Target, a helicase associated domain-containing protein from Streptomyces: MRRPRGTSNWAFTRGLRAARTFWRSHPHLDVPRTYKCTADGYPLDLGRWIRERRRNPAQLNREELDALQALDMRWA

Starting binder, a nanobody numbered sequentially along its chain, like the target: EVQLQASGGGLVQAGGSLRLSCAASGRTFSIYLMAWFRQAPGKEREFVTAINWRGGSTSYTDSVKGRFTISRDNAKNTVYLEMNSLKPEDTAVYYCATAEDNFRRYVVNAYLYDYWGQGTQVTVSS

Modelled complex:
Amino acid sequence: MRRPRGTSNWAFTRGLRAARTFWRSHPHLDVPRTYKCTADGYPLDLGRWIRERRRNPAQLNREELDALQALDMRWA
Amino acid sequence: EVQLQASGGGLVQAGGSLRLSCAASGRTFSIYLMAWFRQAPGKEREFVTAINWRGGSTSYTDSVKGRFTISRDNAKNTVYLEMNSLKPEDTAVYYCATAEDNFRRYVVNAYLYDYWGQGTQVTVSS
Repeated sequence: MRRPRGTSNWAFTRGLRAARTFWRSHPHLDVPRTYKCTADGYPLDLGRWIRERRRNPAQLNREELDALQALDMRWA
Repeated sequence: EVQLQASGGGLVQAGGSLRLSCAASGRTFSIYLMAWFRQAPGKEREFVTAINWRGGSTSYTDSVKGRFTISRDNAKNTVYLEMNSLKPEDTAVYYCATAEDNFRRYVVNAYLYDYWGQGTQVTVSS
């Protein structure tokens, strides 16, 4: 899979793709703290990635916030 | 995995019409949404329109309502974008994209589309 042209936040896109894969198997984003996976051929600590964004939603722009909301992210 | 091939772009005068096609191949049974986005030089990619695979419901960005029509031929796994009354501000590279999930009100969010075509250039001159 190739990265889409014009995507401005590749780090977010990579984590979101992994989050979507988890969400398809577990229709929620309550990822275990130690859950790790591979995204775009490289290791990703998805548990940490999710936790960091859940703790600091103010640091996400509207598009990023909406994308996680679409995957049923619980914020508090 | 889904592969998308967009075609039908070109140069057209303002007021003219074009029809874009986006043919999907590969694991097409997993497609839930098909959409068109566009990117003008120096601007971010923006949502144009989407069609839902199951109900055929459509969404359009306000600036194209009444001028653009999205349709789908299920047998050919192809979506079409019929563009009428074209304006210079419609000039952009048009990308088709697919999503494997229903995102309802989030269909405008490019992050949620799984596969993307290479794009086709539409140029509208005055």

The site was largely helical. It combined the target's nonpolar F12, L16, W23, A67, A70 and L71 with basic R20 and R24 and acidic E63, E64 and D66, and the nanobody met it mainly through CDR3. All structures and binding effects described here came from computation, not experiment. Each trial edited the reference, meaning the best binder up to that point.

## Trial 1

Y111→R/L112→G changed neighbouring CDR3 residues. Y111 had rested against the target's F12, L16, E63 and E64, while L112 touched its A67 and A70 and made a backbone hydrogen bond to its R20. The variant was likely a poorer binder than the reference. It could not be placed reliably on the target. Adding charge beside a nonpolar patch and removing the leucine side chain could each have contributed.

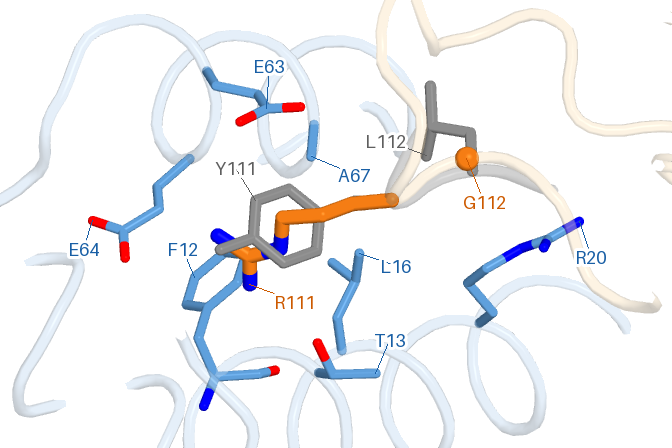
Y111→R/L112→G laid onto the earlier pose near target F12, L16, R20 and E63, with old side chains gray, new ones orange and target residues blue. These views use one predicted model apiece and draw its polar contacts as dashes; the text counts only contacts that most of the models share.

## Trial 2

Y111→L replaced the same tyrosine, by the target's F12, L16, E63 and E64, with a smaller hydrophobe. The variant was predicted to bind about as tightly as the reference and was not kept. Leucine retained target E63 and E64 and traded F12 and L16 for A67, suggesting that an aromatic ring was optional here.

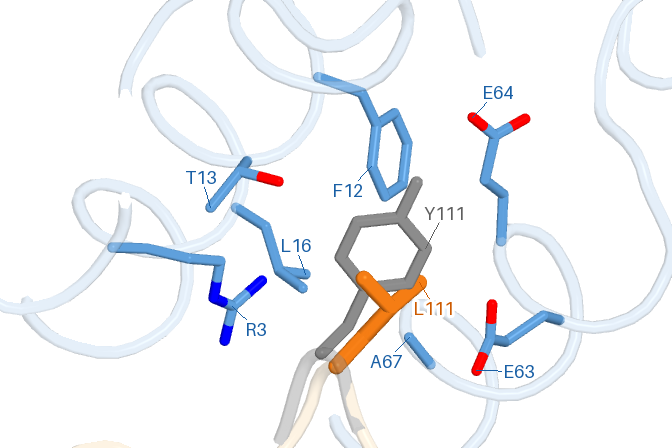
Y111→L near target F12, L16, E63, E64 and A67.

## Trial 3

Y106→F/L112→V removed a hydroxyl from the ring lying on the target's D66, Q69 and A70, and shortened the leucine by its A67, A70 and R20. Predicted affinity worsened. No dependable pose emerged, so contacts could not show which edit was responsible.

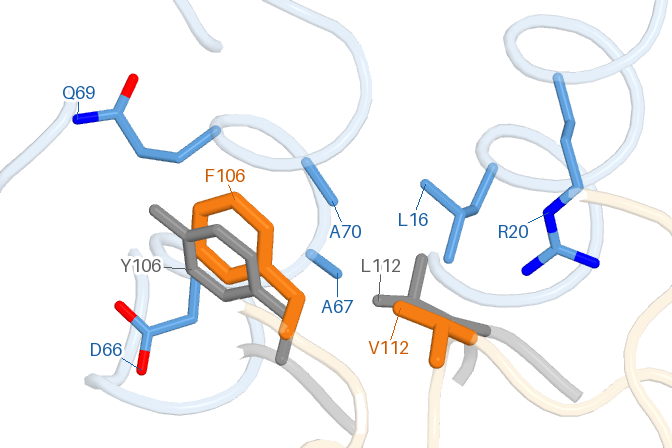
Y106→F/L112→V near target R20, D66, A67, Q69 and A70.

## Trial 4

Y106→F was then made alone, on the ring touching the target's D66, Q69 and A70. The result was likely on par with the reference, which stayed unchanged. Phenylalanine kept the same partners. The hydroxyl thus appeared dispensable, which pointed to L112→V as the liability in trial 3.

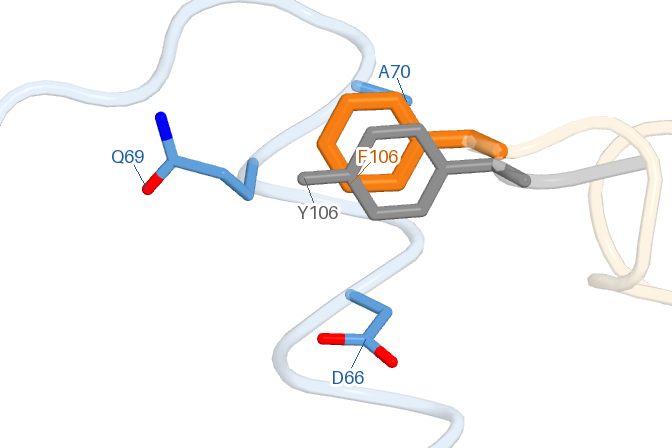
Y106→F beside target D66, Q69 and A70.

## Trial 5

N109→S shortened a CDR3 residue that hydrogen-bonded to the backbone of the target's E63 and touched its A67. This variant was predicted to bind more tightly and became the reference. Serine preserved the bond and nestled against target E63, D66 and A67. The binder's V108 replaced Y106 against target D66, and its R104 gained a salt bridge to target D72. A smaller donor probably let the loop settle more snugly on the helix.

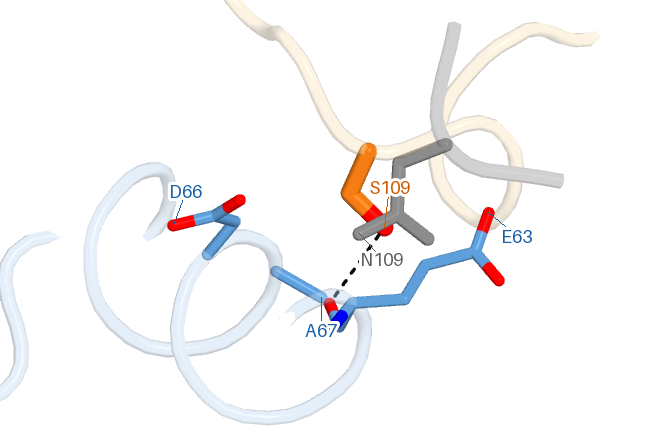
N109→S beside target E63, D66 and A67.

## Trial 6

S109→G removed the side chain that bonded to the target's E63 backbone and touched its D66 and A67. Computed affinity fell, and serine stayed. Glycine only grazed target D66. Smallness alone was evidently insufficient: the position seemed to need a hydrogen-bonding group too.

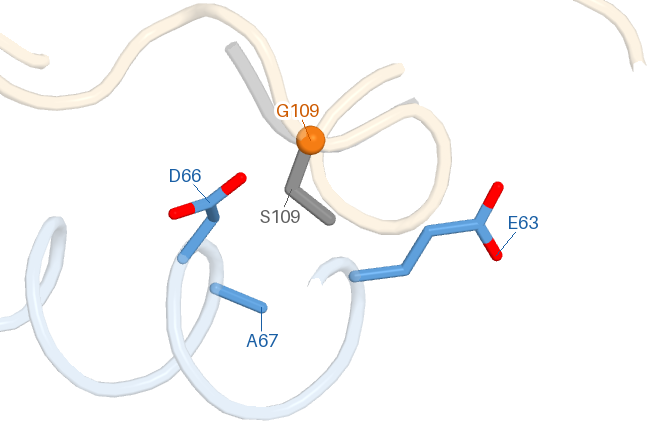
S109→G beside target E63, D66 and A67.

## Trial 7

N102→D/Y111→L paired a peripheral edit with a central one. N102 had only brushed the target's W23, whereas Y111 now hydrogen-bonded to its N9 and touched its F12, L16, E63, E64 and A67. The variant was likely a better binder, and both edits were carried forward.

D102 remained marginal, and L111 kept the tyrosine's packing without the hydrogen bond. The binder's R105 took over from F103 against target A70. Leucine had been neutral in trial 2, so the gain could have come from added negative charge near a basic region, a better leucine fit alongside S109, or both.

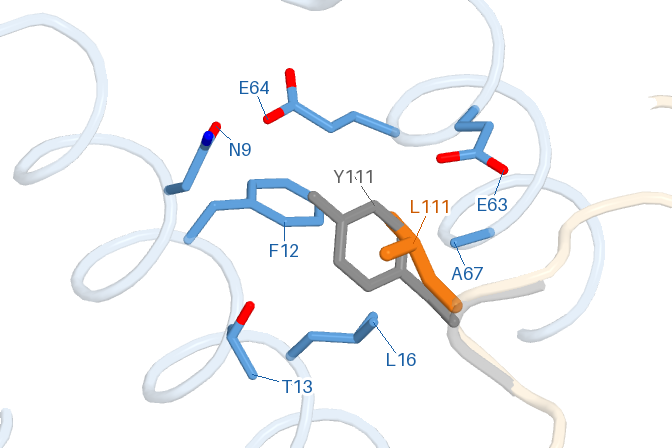
Y111→L near target N9, F12, L16, E63, E64 and A67.

## Trial 8

L112→S/D114→T altered residues that converged on the target's R20. L112 lay against that arginine and target L16 and A67, besides making its backbone bond, and D114 supplied a salt bridge. The variant was predicted to bind far less tightly than the reference. Its position on the target became uncertain. Losing nonpolar packing and a complementary charge together probably undid a central anchor, though their shares could not be separated.

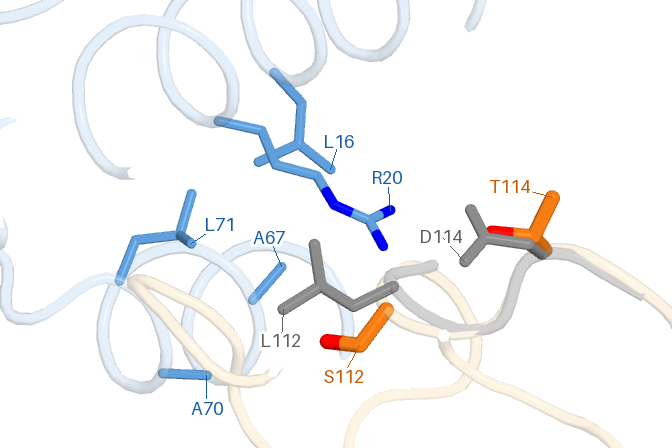
L112→S/D114→T laid onto the earlier pose near target L16, R20 and A67.

## Trial 9

L111→Y/L112→V changed the leucine pair that together covered the target's F12, L16, R20, E63, E64 and A67. Modelled affinity dropped sharply. Neither new residue reached target L16. Valine kept the backbone bond to R20 but no longer packed against it, and the binder's R105 lost its salt bridge to target D72. Since tyrosine had served at 111 before, the shorter, β-branched valine was the stronger suspect, as in trial 3.

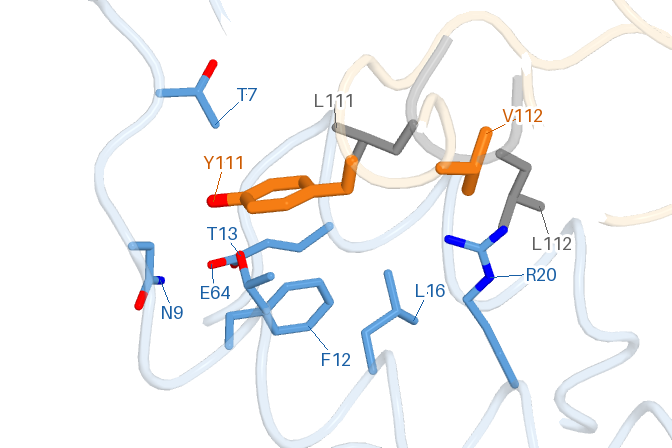
L111→Y/L112→V near target F12, L16, R20 and E64.

## Trial 10

S109→T added a methyl group to the serine that bonded to the target's E63 backbone and touched its D66 and A67. This was likely a poorer binder than the reference. Threonine kept those contacts and also leaned on E63, so no lost interaction explained the result. With asparagine also inferior to serine, extra bulk may have been awkward here.

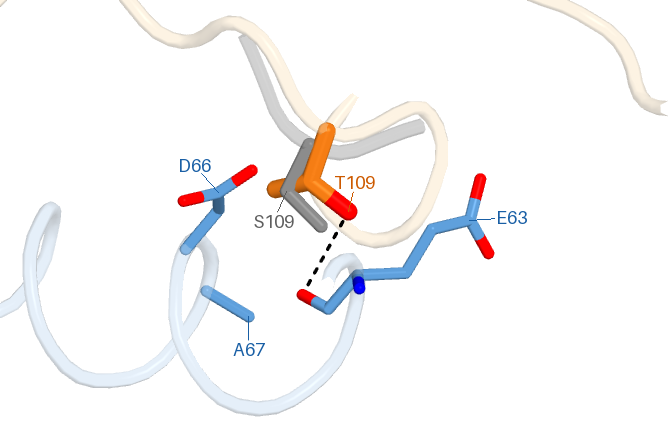
S109→T beside target E63, D66 and A67.

## Trial 11

D101→G/A110→S removed an aspartate that formed salt bridges with the target's R20 and R24 and touched its W23, and added a hydroxyl to an alanine that skimmed its E63. The variant was predicted to bind about as tightly as the reference and was not adopted.

G101 had no lasting contact, and the binder's R105 left target A70 and D72. However, S110 and S109 gained hydrogen bonds to target E63, and the binder's E100 gained a backbone bond to target R20. These may have offset the lost ion pairs.

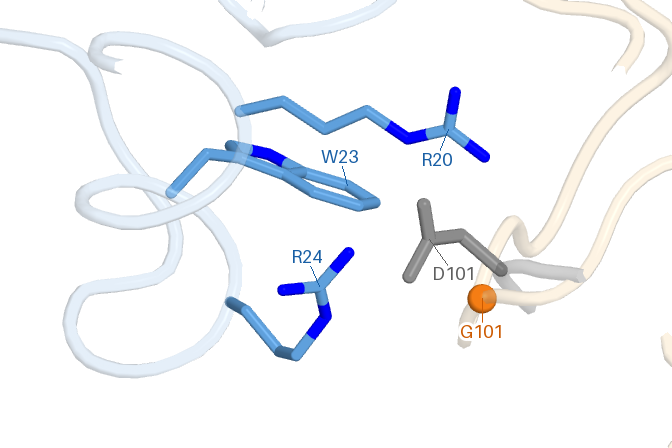
D101→G near target R20, W23 and R24.

## Trial 12

F103→S replaced a ring that sat against the target's W23 and L71. Predicted affinity declined. Serine touched W23 but not L71, and the pose shifted: the binder's S109 lost its bond to the target's E63 backbone, and V108 came off target D66. The large hydrophobe probably held the loop in register, with effects well beyond its own contacts.

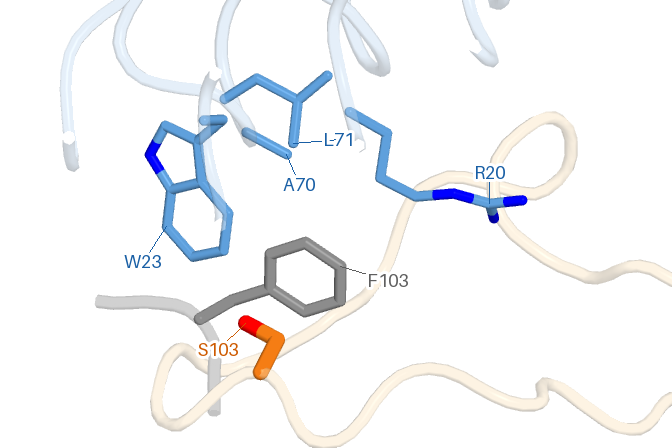
F103→S near target R20, W23, A70 and L71.

## Trial 13

D101→F/R105→E changed the charge at both positions. D101 had paired with the target's R20 and R24, while R105 touched its A70 and paired with its D72. The variant was likely a weaker binder than the reference. F101 lay against the arginines without balancing their charge, E105 made no persistent contact, and the binder's L112 lost its backbone bond to target R20. Crowding by the ring or repulsion between E105 and target D72 could have been responsible.

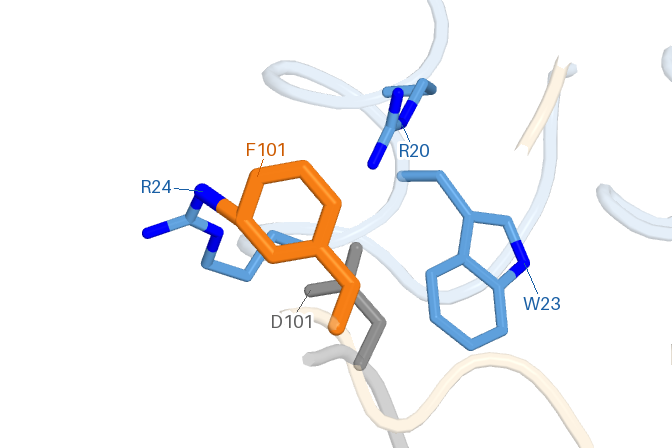
D101→F near target R20, W23 and R24.

## Trial 14

D101→E/R104→H lengthened the acid paired with the target's R20 and R24, and replaced an arginine now only loosely near its W23, P27 and D72. The variant was expected to bind less tightly than the reference. E101 reproduced the aspartate's contacts and H104 remained peripheral, so the contacts offered no clear explanation.

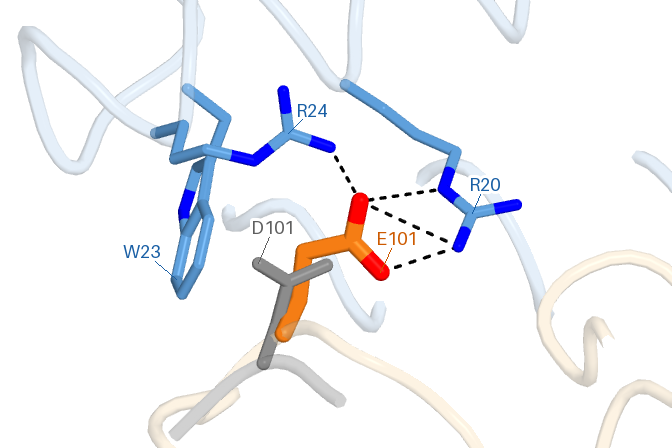
D101→E near target R20, W23 and R24.

## Trial 15

E100→P/Y106→F changed residues that by now did little at the interface. E100 grazed the target's R20, and Y106 had no consistent partner. Computed affinity improved, and the variant became the reference.

Neither new residue added a contact, and the binder's D101 and R105 lost packing against target R24 and A70, respectively. The interface therefore did not explain the gain. Proline may have stiffened CDR3 in a useful shape, but it was never tried alone, and Y106→F had been neutral only in an earlier background.

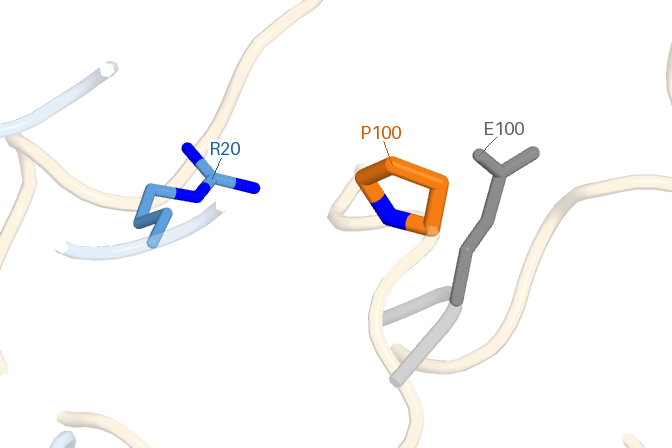
E100→P near target R20.

## Trial 16

F29→S/R105→G removed a CDR1 ring with no regular target contact and an arginine that bonded to the target's Q69 backbone and paired with its D72. The variant was likely a match for the reference and was not retained. Neither replacement engaged the target, although the binder's Q39 and D101 gained contact with target P4 and W23, respectively. The arginine's interactions seemed expendable, as solvent-exposed ion pairs often are.

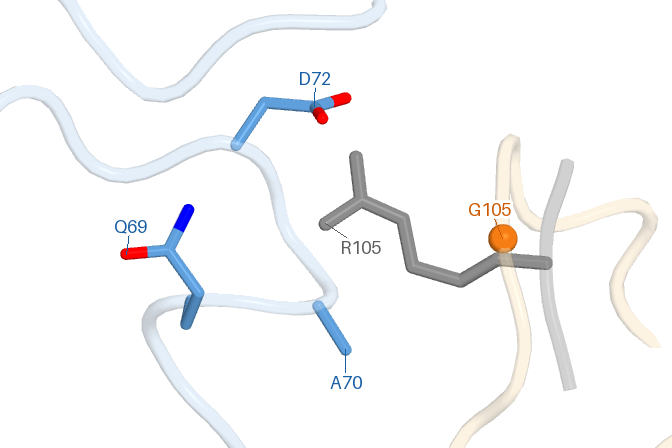
R105→G near target Q69, A70 and D72.

## Trial 17

L33→A trimmed a CDR1 residue that had no sustained contact with the target. The variant was predicted to bind less tightly than the reference. Alanine also stayed clear of the target, while the binder's D101 and L112 gained contact with target W23 and L71, respectively. These changes did not account for the decline; L33 may have supported CDR3 from within the nanobody.

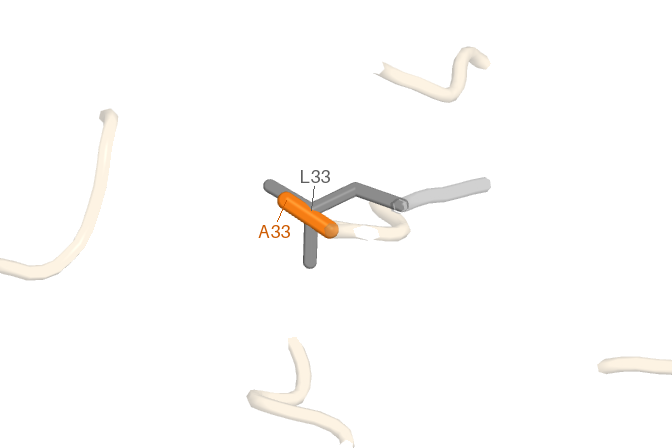
L33→A, with no target residue close enough to be drawn.

## The final design and the target's preferences

The best design came from trial 15 and carried E100→P/N102→D/Y106→F/N109→S/Y111→L. It was predicted to bind far better than the starting nanobody, with moderate confidence in the modelled interface.

Final binder: EVQLQASGGGLVQAGGSLRLSCAASGRTFSIYLMAWFRQAPGKEREFVTAINWRGGSTSYTDSVKGRFTISRDNAKNTVYLEMNSLKPEDTAVYYCATAPDDFRRFVVSALLYDYWGQGTQVTVSS

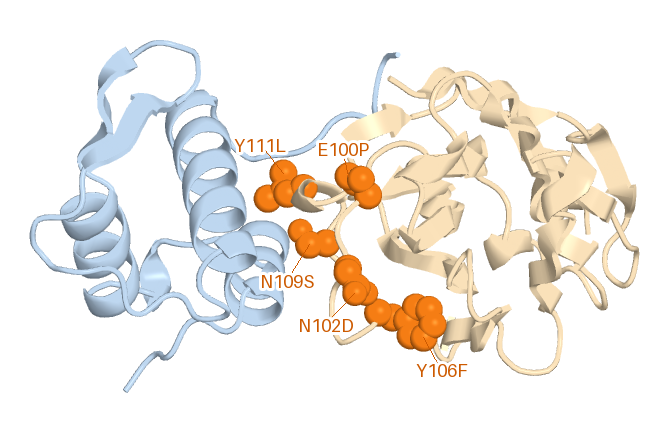
The whole final complex, with the target pale blue, the binder pale orange and side chains that differ from the start shown as orange spheres.

The predictions favored a hydrophobic CDR3 core. Binder position 112 suited leucine, which spanned the target's L16, R20 and A67 while its backbone bonded to R20; every variant that shortened it fared worse, although each had a second edit. Position 111 accepted leucine or tyrosine by target F12, and position 103 favored phenylalanine against target W23 and L71. At 109, serine offered the preferred small donor for the target's E63 backbone, ahead of asparagine, threonine and glycine.

Around this core, the binder's D101 and D114 complemented the target's R20 and R24, though D101 could be lost in a variant that gained hydrogen bonds elsewhere. R105 and the hydroxyl at 106 appeared optional. P100 and D102 were worth retaining, without individual proof of benefit. Overall, the predictions argued against shrinking 103 or 112, departing from serine at 109, removing the leucine and acid around target R20 together, or trimming a residue such as the binder's L33 merely because it lay outside the interface.